# Nanobody mutations against the molybdopterin synthase sulfur carrier subunit

The target is the bacterial molybdopterin synthase sulfur carrier subunit.

Target sequence: MNGPDGLMLVTVKFLASYAEQVGEDEVDLMLPPSSTVADLLDQLRQRFPRWGKMVDQPLVARNLEYVRPEQVLEDGDEVAFFPPVSGG

Starting nanobody, numbered sequentially along the chain: QVQLVESGGGLVQAGGSLRLSCAASGFIYGDQATGWYRQAPGKEREFVAAIFSIGGITYYADSVKGRFTISRDNAKNTVYLQMNSLKPEDTAVYYCAVISTLGRRSSRLYAYWGQGTQVTVSS

Folding the sequences together gives this model.
Amino acid sequence: MNGPDGLMLVTVKFLASYAEQVGEDEVDLMLPPSSTVADLLDQLRQRFPRWGKMVDQPLVARNLEYVRPEQVLEDGDEVAFFPPVSGG
Amino acid sequence: QVQLVESGGGLVQAGGSLRLSCAASGFIYGDQATGWYRQAPGKEREFVAAIFSIGGITYYADSVKGRFTISRDNAKNTVYLQMNSLKPEDTAVYYCAVISTLGRRSSRLYAYWGQGTQVTVSS
């Protein structure tokens, strides 16, 4: 699904414990074009403040490939957030 | 139900200025962006500018950057588009829209549109 002209629509998936913390396993988010993963994360923290206070350095996959926060997003991207694996 | 009313359009000479207003009635729940779009005769509607409720982020089409400024007065529930250095190419009907920025399973994305206000820039 694509966003309206001048906006960018991304599908966000919350995996593992993040889904329970957010209360959704999937949401759609409108962003300005050329927004990065970091910009997306900032928006998600503000919209889901309980999760935003808990989340620290999530793993992020864009279209099934792990990416860094600087990755520029494109309209129609699917972005998944995973908790990092805790080492004992 | 949200109703949007644009005002401030009119006839202006090239190089002039106008300020458009988009007043929203009713209460809008959730995160949203308010955008301005324009449609010239025989052309498709195109994006002009948007302001997001979260963070106050603004974004402009390349054709209007540096000339137009979008802003919001939360107390009046009104979004403004200050249009400076107007060109004949800016002639169009200008529409405001309130567009949801977060879609969930229980609350789908939505858009509300105004009826439009005519801007005519003569050379």

All structures and outcomes here are computed predictions, and none has been confirmed by experiment.

## F52R

Can arginine replace the binder's Phe52 in CDR2? The candidate is far less likely to bind than the starting design, by the model. Phe52 rests against the target's Leu7, Leu31 and Pro32, whereas the arginine version cannot be placed reliably. A charge probably suits this nonpolar patch poorly, and the starting design remains the incumbent.

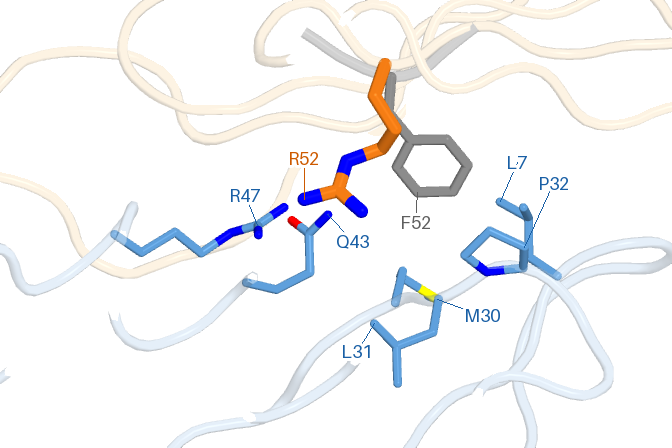
F52R is overlaid on the earlier design's pose near the target's Leu7, Leu31 and Pro32, with the old side chain gray, the new one orange and target residues blue. Throughout, dashed lines are the polar contacts of just the one model drawn; only those that persist from model to model count as bonds in the text.

## I99Y

What does tyrosine do in place of the binder's Ile99 in CDR3? It comes out ahead in the prediction, and the candidate becomes the incumbent. Ile99 contacts the target's Pro4 and Leu7; the larger ring keeps both and reaches Met30.

The nanobody also repositions. Its Gln32 now lies against Met30 and hydrogen-bonds to the target backbone at Asp28 and Met30. Among the losses are the salt bridge from binder Asp31 to target Arg47 and the backbone hydrogen bond from binder Thr101 to Met30. The gain may reflect this rearrangement as well as the ring itself.

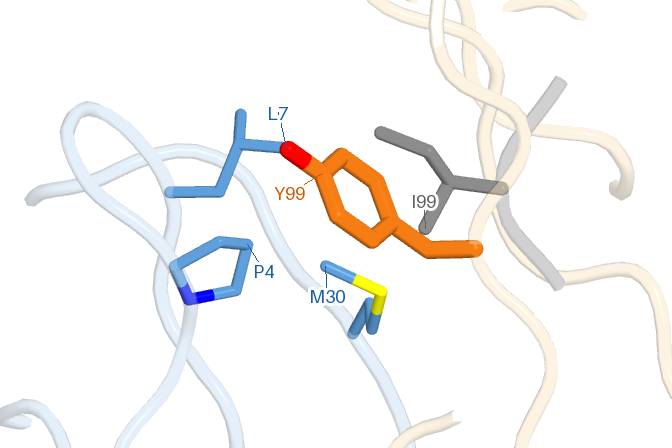
I99Y is shown with the target's Pro4, Leu7 and Met30.

## I57L

Does leucine differ from isoleucine at binder position 57 in CDR2? The prediction is about level, so the incumbent stays. Ile57 only grazes the target's Pro32 and Gln43, while leucine sits more fully against Pro32. These similarly sized hydrocarbon side chains seem interchangeable here.

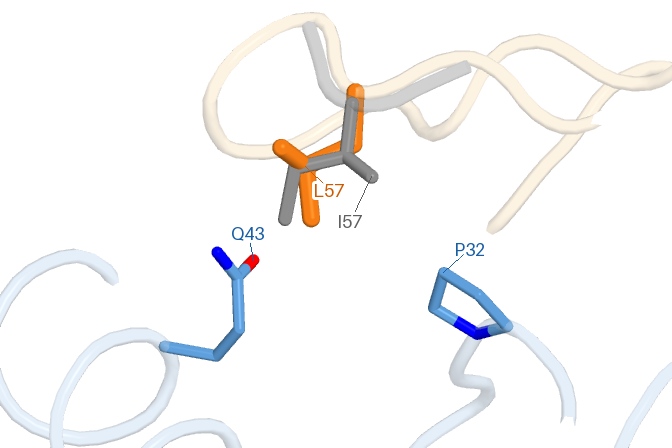
I57L is shown with the target's Pro32 and Gln43.

## I54Q

How does glutamine fare in place of the binder's Ile54 in CDR2? It is expected to hurt greatly and is dropped. Both residues lie against Gln46 and Arg47 on a target helix. Glutamine even adds a hydrogen bond to the Arg47 backbone, and binder Leu109 gains contact with target Met30. These contacts do not explain the loss, though a nonpolar side chain may cover the helix better.

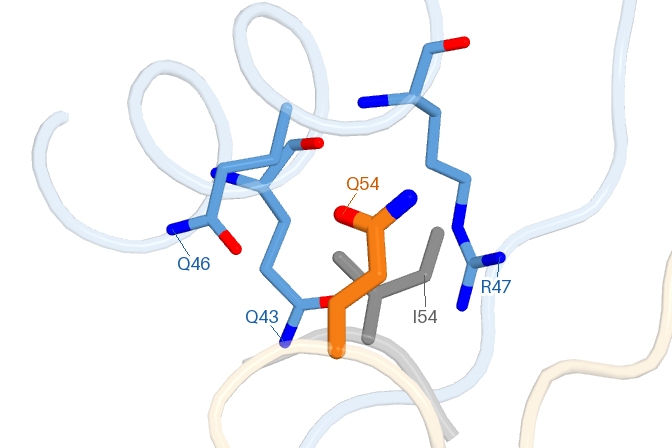
I54Q is shown with the target's Gln43, Gln46 and Arg47.

## I57T

Can threonine stand in for the binder's Ile57? This candidate comes out behind in the prediction, and isoleucine stays. Each makes only glancing contact with the target's Pro32 and Gln43, so the contacts offer little explanation. Since leucine is tolerated, the position may prefer a larger, nonpolar side chain.

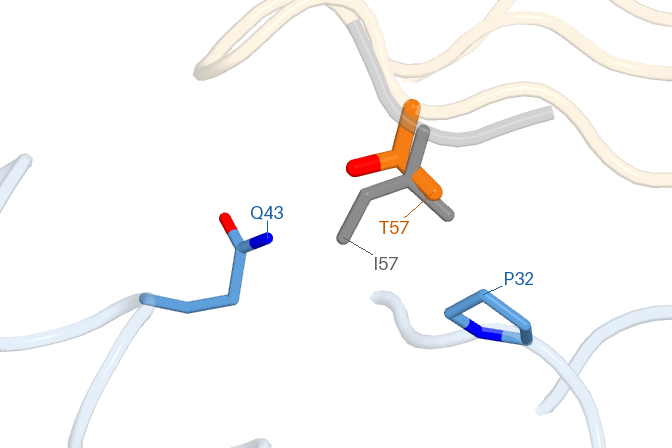
I57T is shown with the target's Pro32 and Gln43.

## F52R with Tyr99 in place

What does arginine do at binder position 52 now that the nanobody has repositioned? The model again finds binding much less likely, and the incumbent holds. Phe52 now touches the target's Met30 as well as Leu7, Leu31 and Pro32, while arginine yields no dependable arrangement. The patch appears to disfavor arginine in either background.

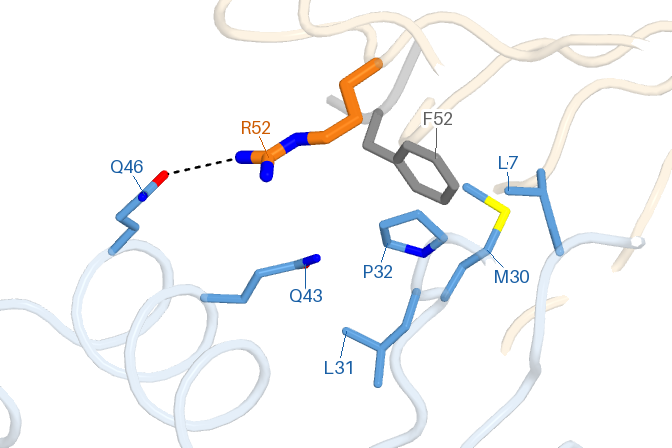
F52R is shown with the target's Leu7, Met30, Leu31 and Pro32.

## F52I

What if the binder's Phe52 becomes isoleucine? The mutation is expected to help, and it joins I99Y in the incumbent. Isoleucine keeps the target's Leu31 and Pro32 but gives up Leu7 and Met30. Nearby, binder Ala33 meets Leu7, Leu109 meets Met30, and Phe47 trades Leu7 for target Asp5. A smaller nonpolar side chain may let its neighbors settle more closely.

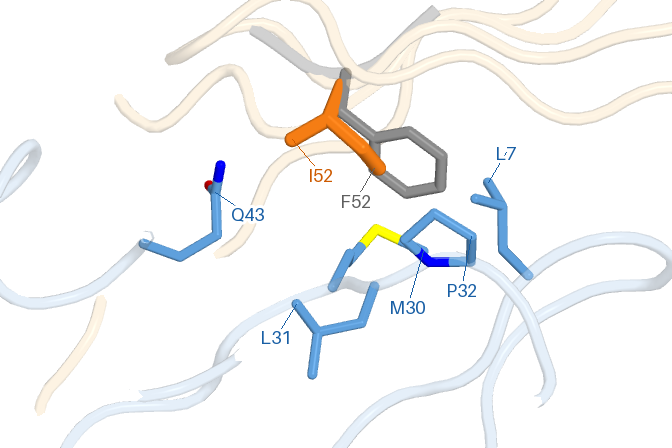
F52I is shown with the target's Leu7, Met30, Leu31 and Pro32.

## S107M

Does methionine suit the place of the binder's Ser107 in CDR3? It falls far behind in the prediction and is not kept. Serine brushes the target's Met1 and Asp28, whereas methionine leans on Val27. That contact does not account for the setback; the longer side chain might disturb the loop.

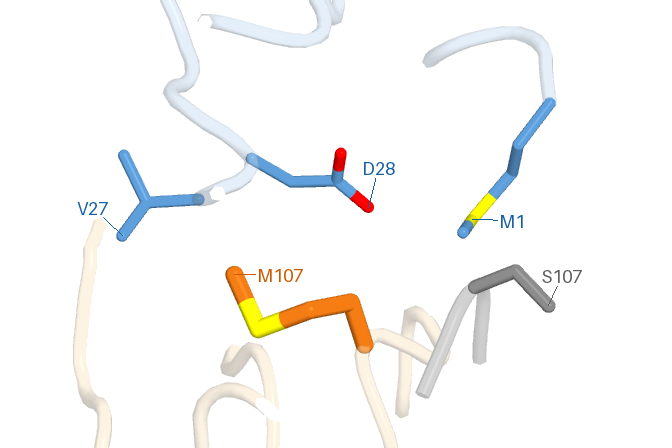
S107M is shown with the target's Met1, Val27 and Asp28.

## R104S

What follows when the binder's Arg104 in CDR3 shrinks to serine? By the model, binding becomes less likely, so arginine stays. Both residues only skim the target's Glu24 and Glu26. A positive charge may attract these acidic residues even without a steady salt bridge.

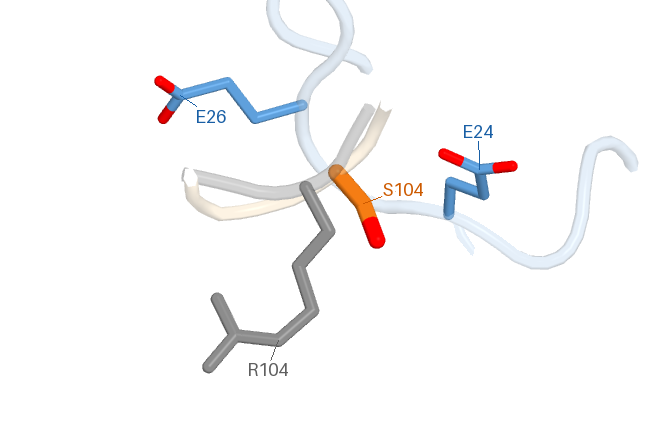
R104S is shown with the target's Glu24 and Glu26.

## A50M

How does methionine fare at the binder's Ala50 in CDR2? The expected harm is large, and the incumbent is unchanged. Alanine's methyl group sits against the target's Leu7, but with methionine the model finds no convincing complex. There is probably too little space for a long side chain.

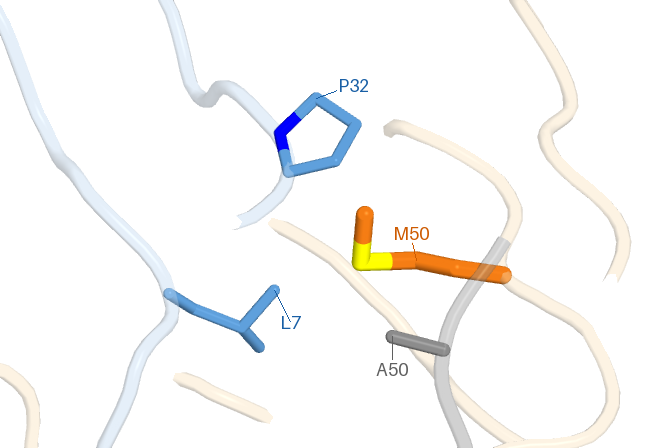
A50M is shown with the target's Leu7 and Pro32.

## A33P

Can proline take over from the binder's Ala33 in CDR1? The candidate trails by a wide margin in the prediction and is set aside. Ala33 also touches the target's Leu7, and with proline the docking becomes uncertain. Its ring adds bulk and restricts the backbone, either of which could spoil a close fit.

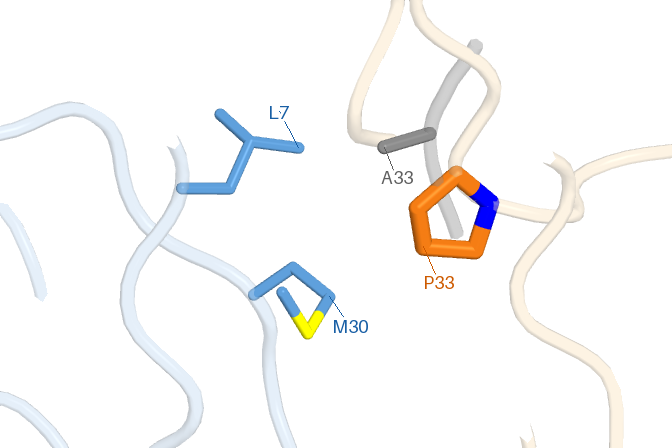
A33P is shown with the target's Leu7 and Met30.

## Q32N

What happens when the binder's Gln32 in CDR1 is shortened to asparagine? The model makes this candidate much less likely to bind, so glutamine stays. Gln32 hydrogen-bonds to the target backbone at Asp28 and Met30 and lies along Leu29 and Met30. Asparagine holds no lasting contact.

The nanobody also moves, and its Ala33, Thr101 and Leu109 lose the target's Leu7, Asp28 and Pro4, respectively. With one methylene group fewer, the amide probably cannot reach the target strand.

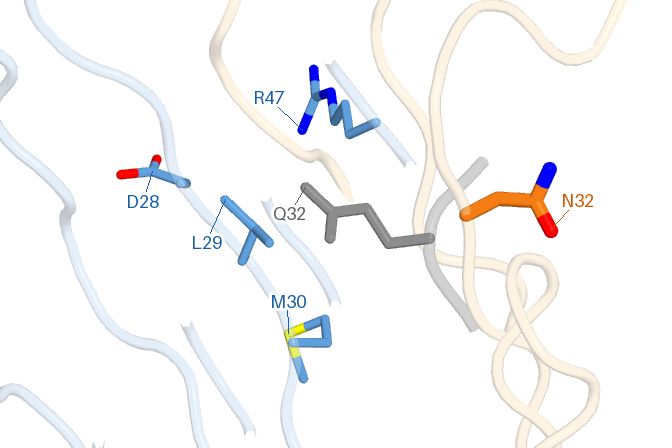
Q32N is shown with the target's Asp28, Leu29 and Met30.

## G103S

What does a serine side chain bring to the binder's Gly103 in CDR3? It is expected to hurt, and glycine is retained. Glycine has no persistent target contact here. Serine makes marginal ones with the target's Glu24, Glu26, Val27 and Arg47, while binder Ala33 loses Leu7. The loop may depend on glycine's backbone freedom.

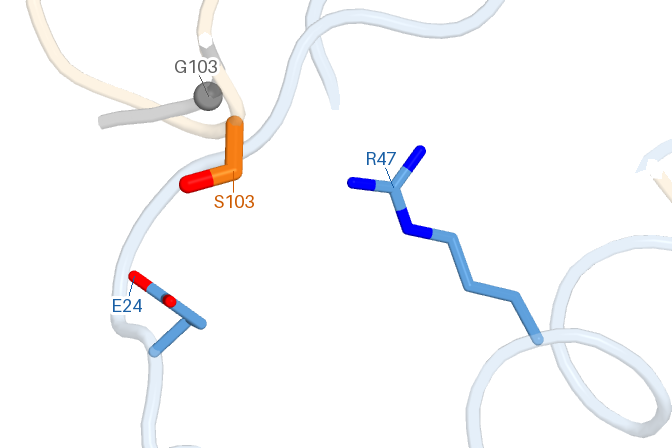
G103S is shown with the target's Glu24 and Arg47.

## A33V

How does valine compare with the binder's Ala33? It lands far behind in the prediction, leaving the incumbent in place. Alanine contacts the target's Leu7, whereas the valine candidate has no trustworthy placement. Together with proline, this suggests that even modest extra bulk crowds the site.

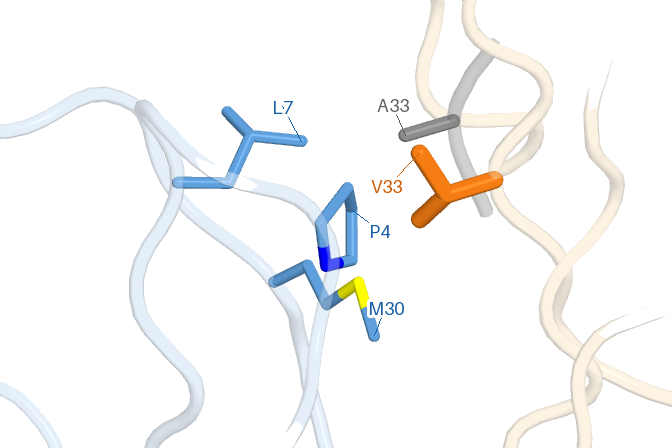
A33V is shown with the target's Pro4, Leu7 and Met30.

## L109Y

What does tyrosine offer in place of the binder's Leu109 in CDR3? The candidate is more likely to bind, by the model, and becomes the incumbent with I99Y+F52I+L109Y. Leucine contacts the target's Pro4 and Met30; tyrosine keeps both and extends to Gly3. The broad ring plausibly covers more of the target's N-terminal loop, outweighing the lost contact between binder Ala33 and target Leu7.

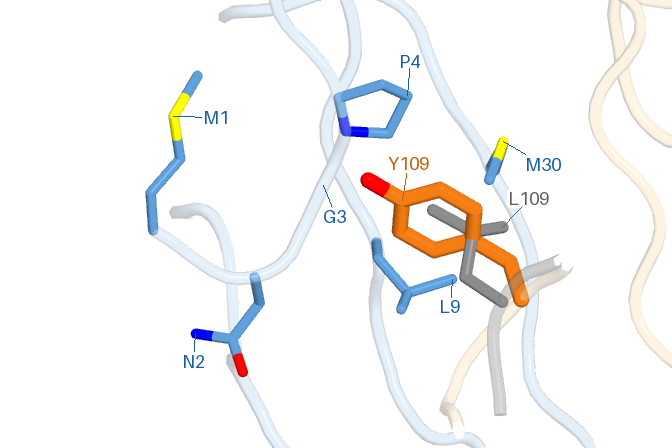
L109Y is shown with the target's Gly3, Pro4 and Met30.

## I54H

Can histidine fill the role of the binder's Ile54? It comes out behind in the prediction and is not carried forward. Ile54 lies against the target's Gln46 and Arg47, and its backbone hydrogen-bonds to Gln43. Histidine keeps only Arg47. Binder Gly55 gains a backbone hydrogen bond to Gln46, while Tyr59 loses target Gly6. As with glutamine, a more polar side chain seems to suit this helix less well.

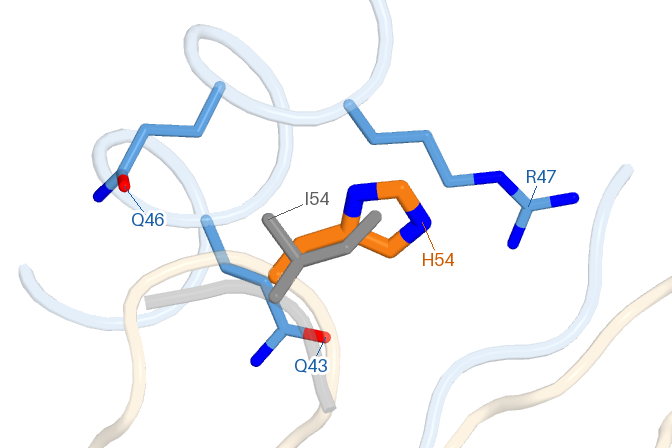
I54H is shown with the target's Gln43, Gln46 and Arg47.

## Y99S

What if the binder's Tyr99 becomes serine? This is expected to hurt severely, so tyrosine stays. The ring spans the target's Pro4, Leu7 and Met30, and without it the model cannot settle on a complex. Serine keeps a hydroxyl but presumably lacks the nonpolar surface that isoleucine supplies in part and tyrosine more fully.

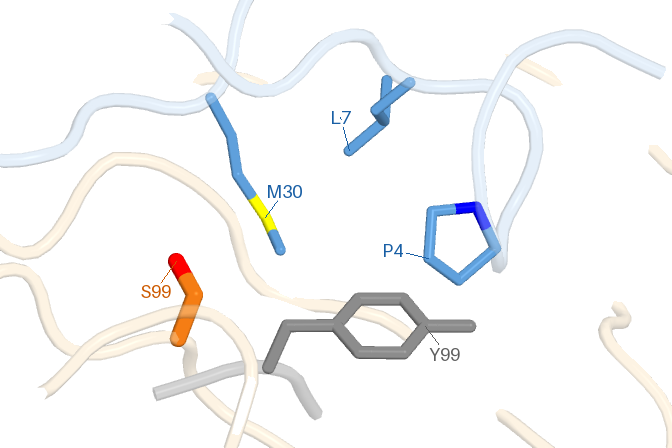
Y99S is shown with the target's Pro4, Leu7 and Met30.

## I52F

What does restoring phenylalanine at binder position 52 do alongside Tyr109? Binding is less likely, by the model, and isoleucine remains. The ring adds the target's Leu7 and Met30 to the Leu31 and Pro32 that isoleucine touches. However, binder Ala50 loses Leu7, Ile57 loses Pro32 and Tyr59 loses Gly6. The bulkier residue appears to gain its contacts at its neighbors' expense.

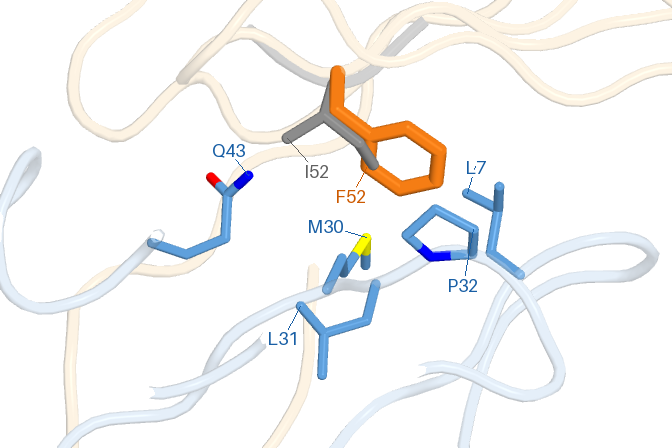
I52F is shown with the target's Leu7, Met30, Leu31 and Pro32.

## R104K

Can lysine substitute for the binder's Arg104? The prediction is essentially unchanged, and the incumbent stays. Arginine now rests against the target's Glu26, which lysine only brushes. Given the loss with serine, a long, positive side chain probably matters more than the exact contact.

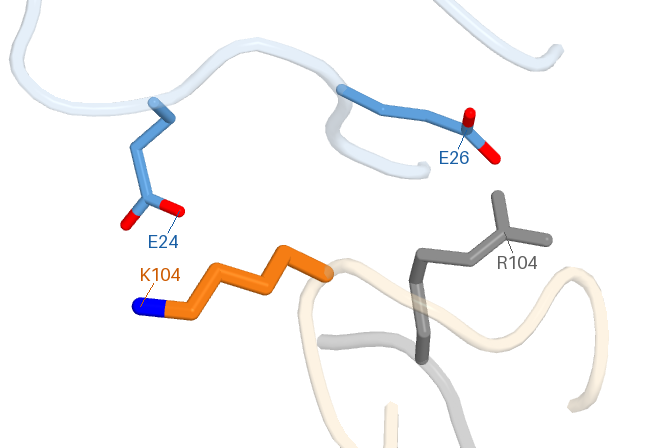
R104K is shown with the target's Glu24 and Glu26.

## The resulting design

The best design carries I99Y+F52I+L109Y. It comes out far ahead of the starting nanobody in the prediction, with a confidently modelled interface.

Final sequence: QVQLVESGGGLVQAGGSLRLSCAASGFIYGDQATGWYRQAPGKEREFVAAIISIGGITYYADSVKGRFTISRDNAKNTVYLQMNSLKPEDTAVYYCAVYSTLGRRSSRYYAYWGQGTQVTVSS

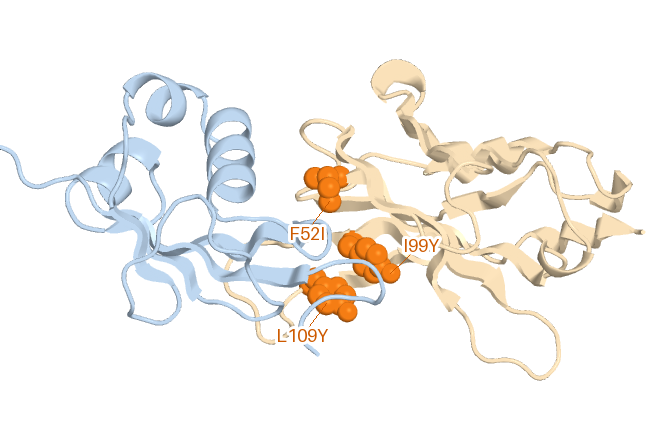
The whole final complex is shown with the target pale blue, the binder pale orange and the side chains that differ from the start as orange spheres.

## What this target wants from a binder

The predictions favor nonpolar cover for the target's N-terminal loop and its Met30 to Pro32 stretch. Tyrosine at binder position 99 spans Pro4, Leu7 and Met30, and tyrosine at 109 covers Gly3, Pro4 and Met30. Against Leu31 and Pro32, position 52 does better with isoleucine than phenylalanine. Isoleucine is also preferred at 54, against the target helix, while 57 accepts isoleucine or leucine.

Among polar residues, the predictions favor glutamine at binder position 32, long enough to reach the target backbone at Asp28 and Met30, and arginine or lysine at 104, near Glu26. The modelled interface also uses binder positions that were not varied. Tyr37 hydrogen-bonds to the backbone of target Asp5, Phe47 and Tyr59 cover nearby loop residues, and Arg108 forms a salt bridge with target Asp28 and a hydrogen bond with Thr11.

In the binder, the predictions argue against enlarging Ala33, Ala50, Gly103 or Ser107, shrinking Gln32, Tyr99 or Arg104, and putting charged or polar side chains at 52, 54 or 57. An added contact alone is a poor guide, because what the model favors seems to depend on how the neighboring residues fit as well.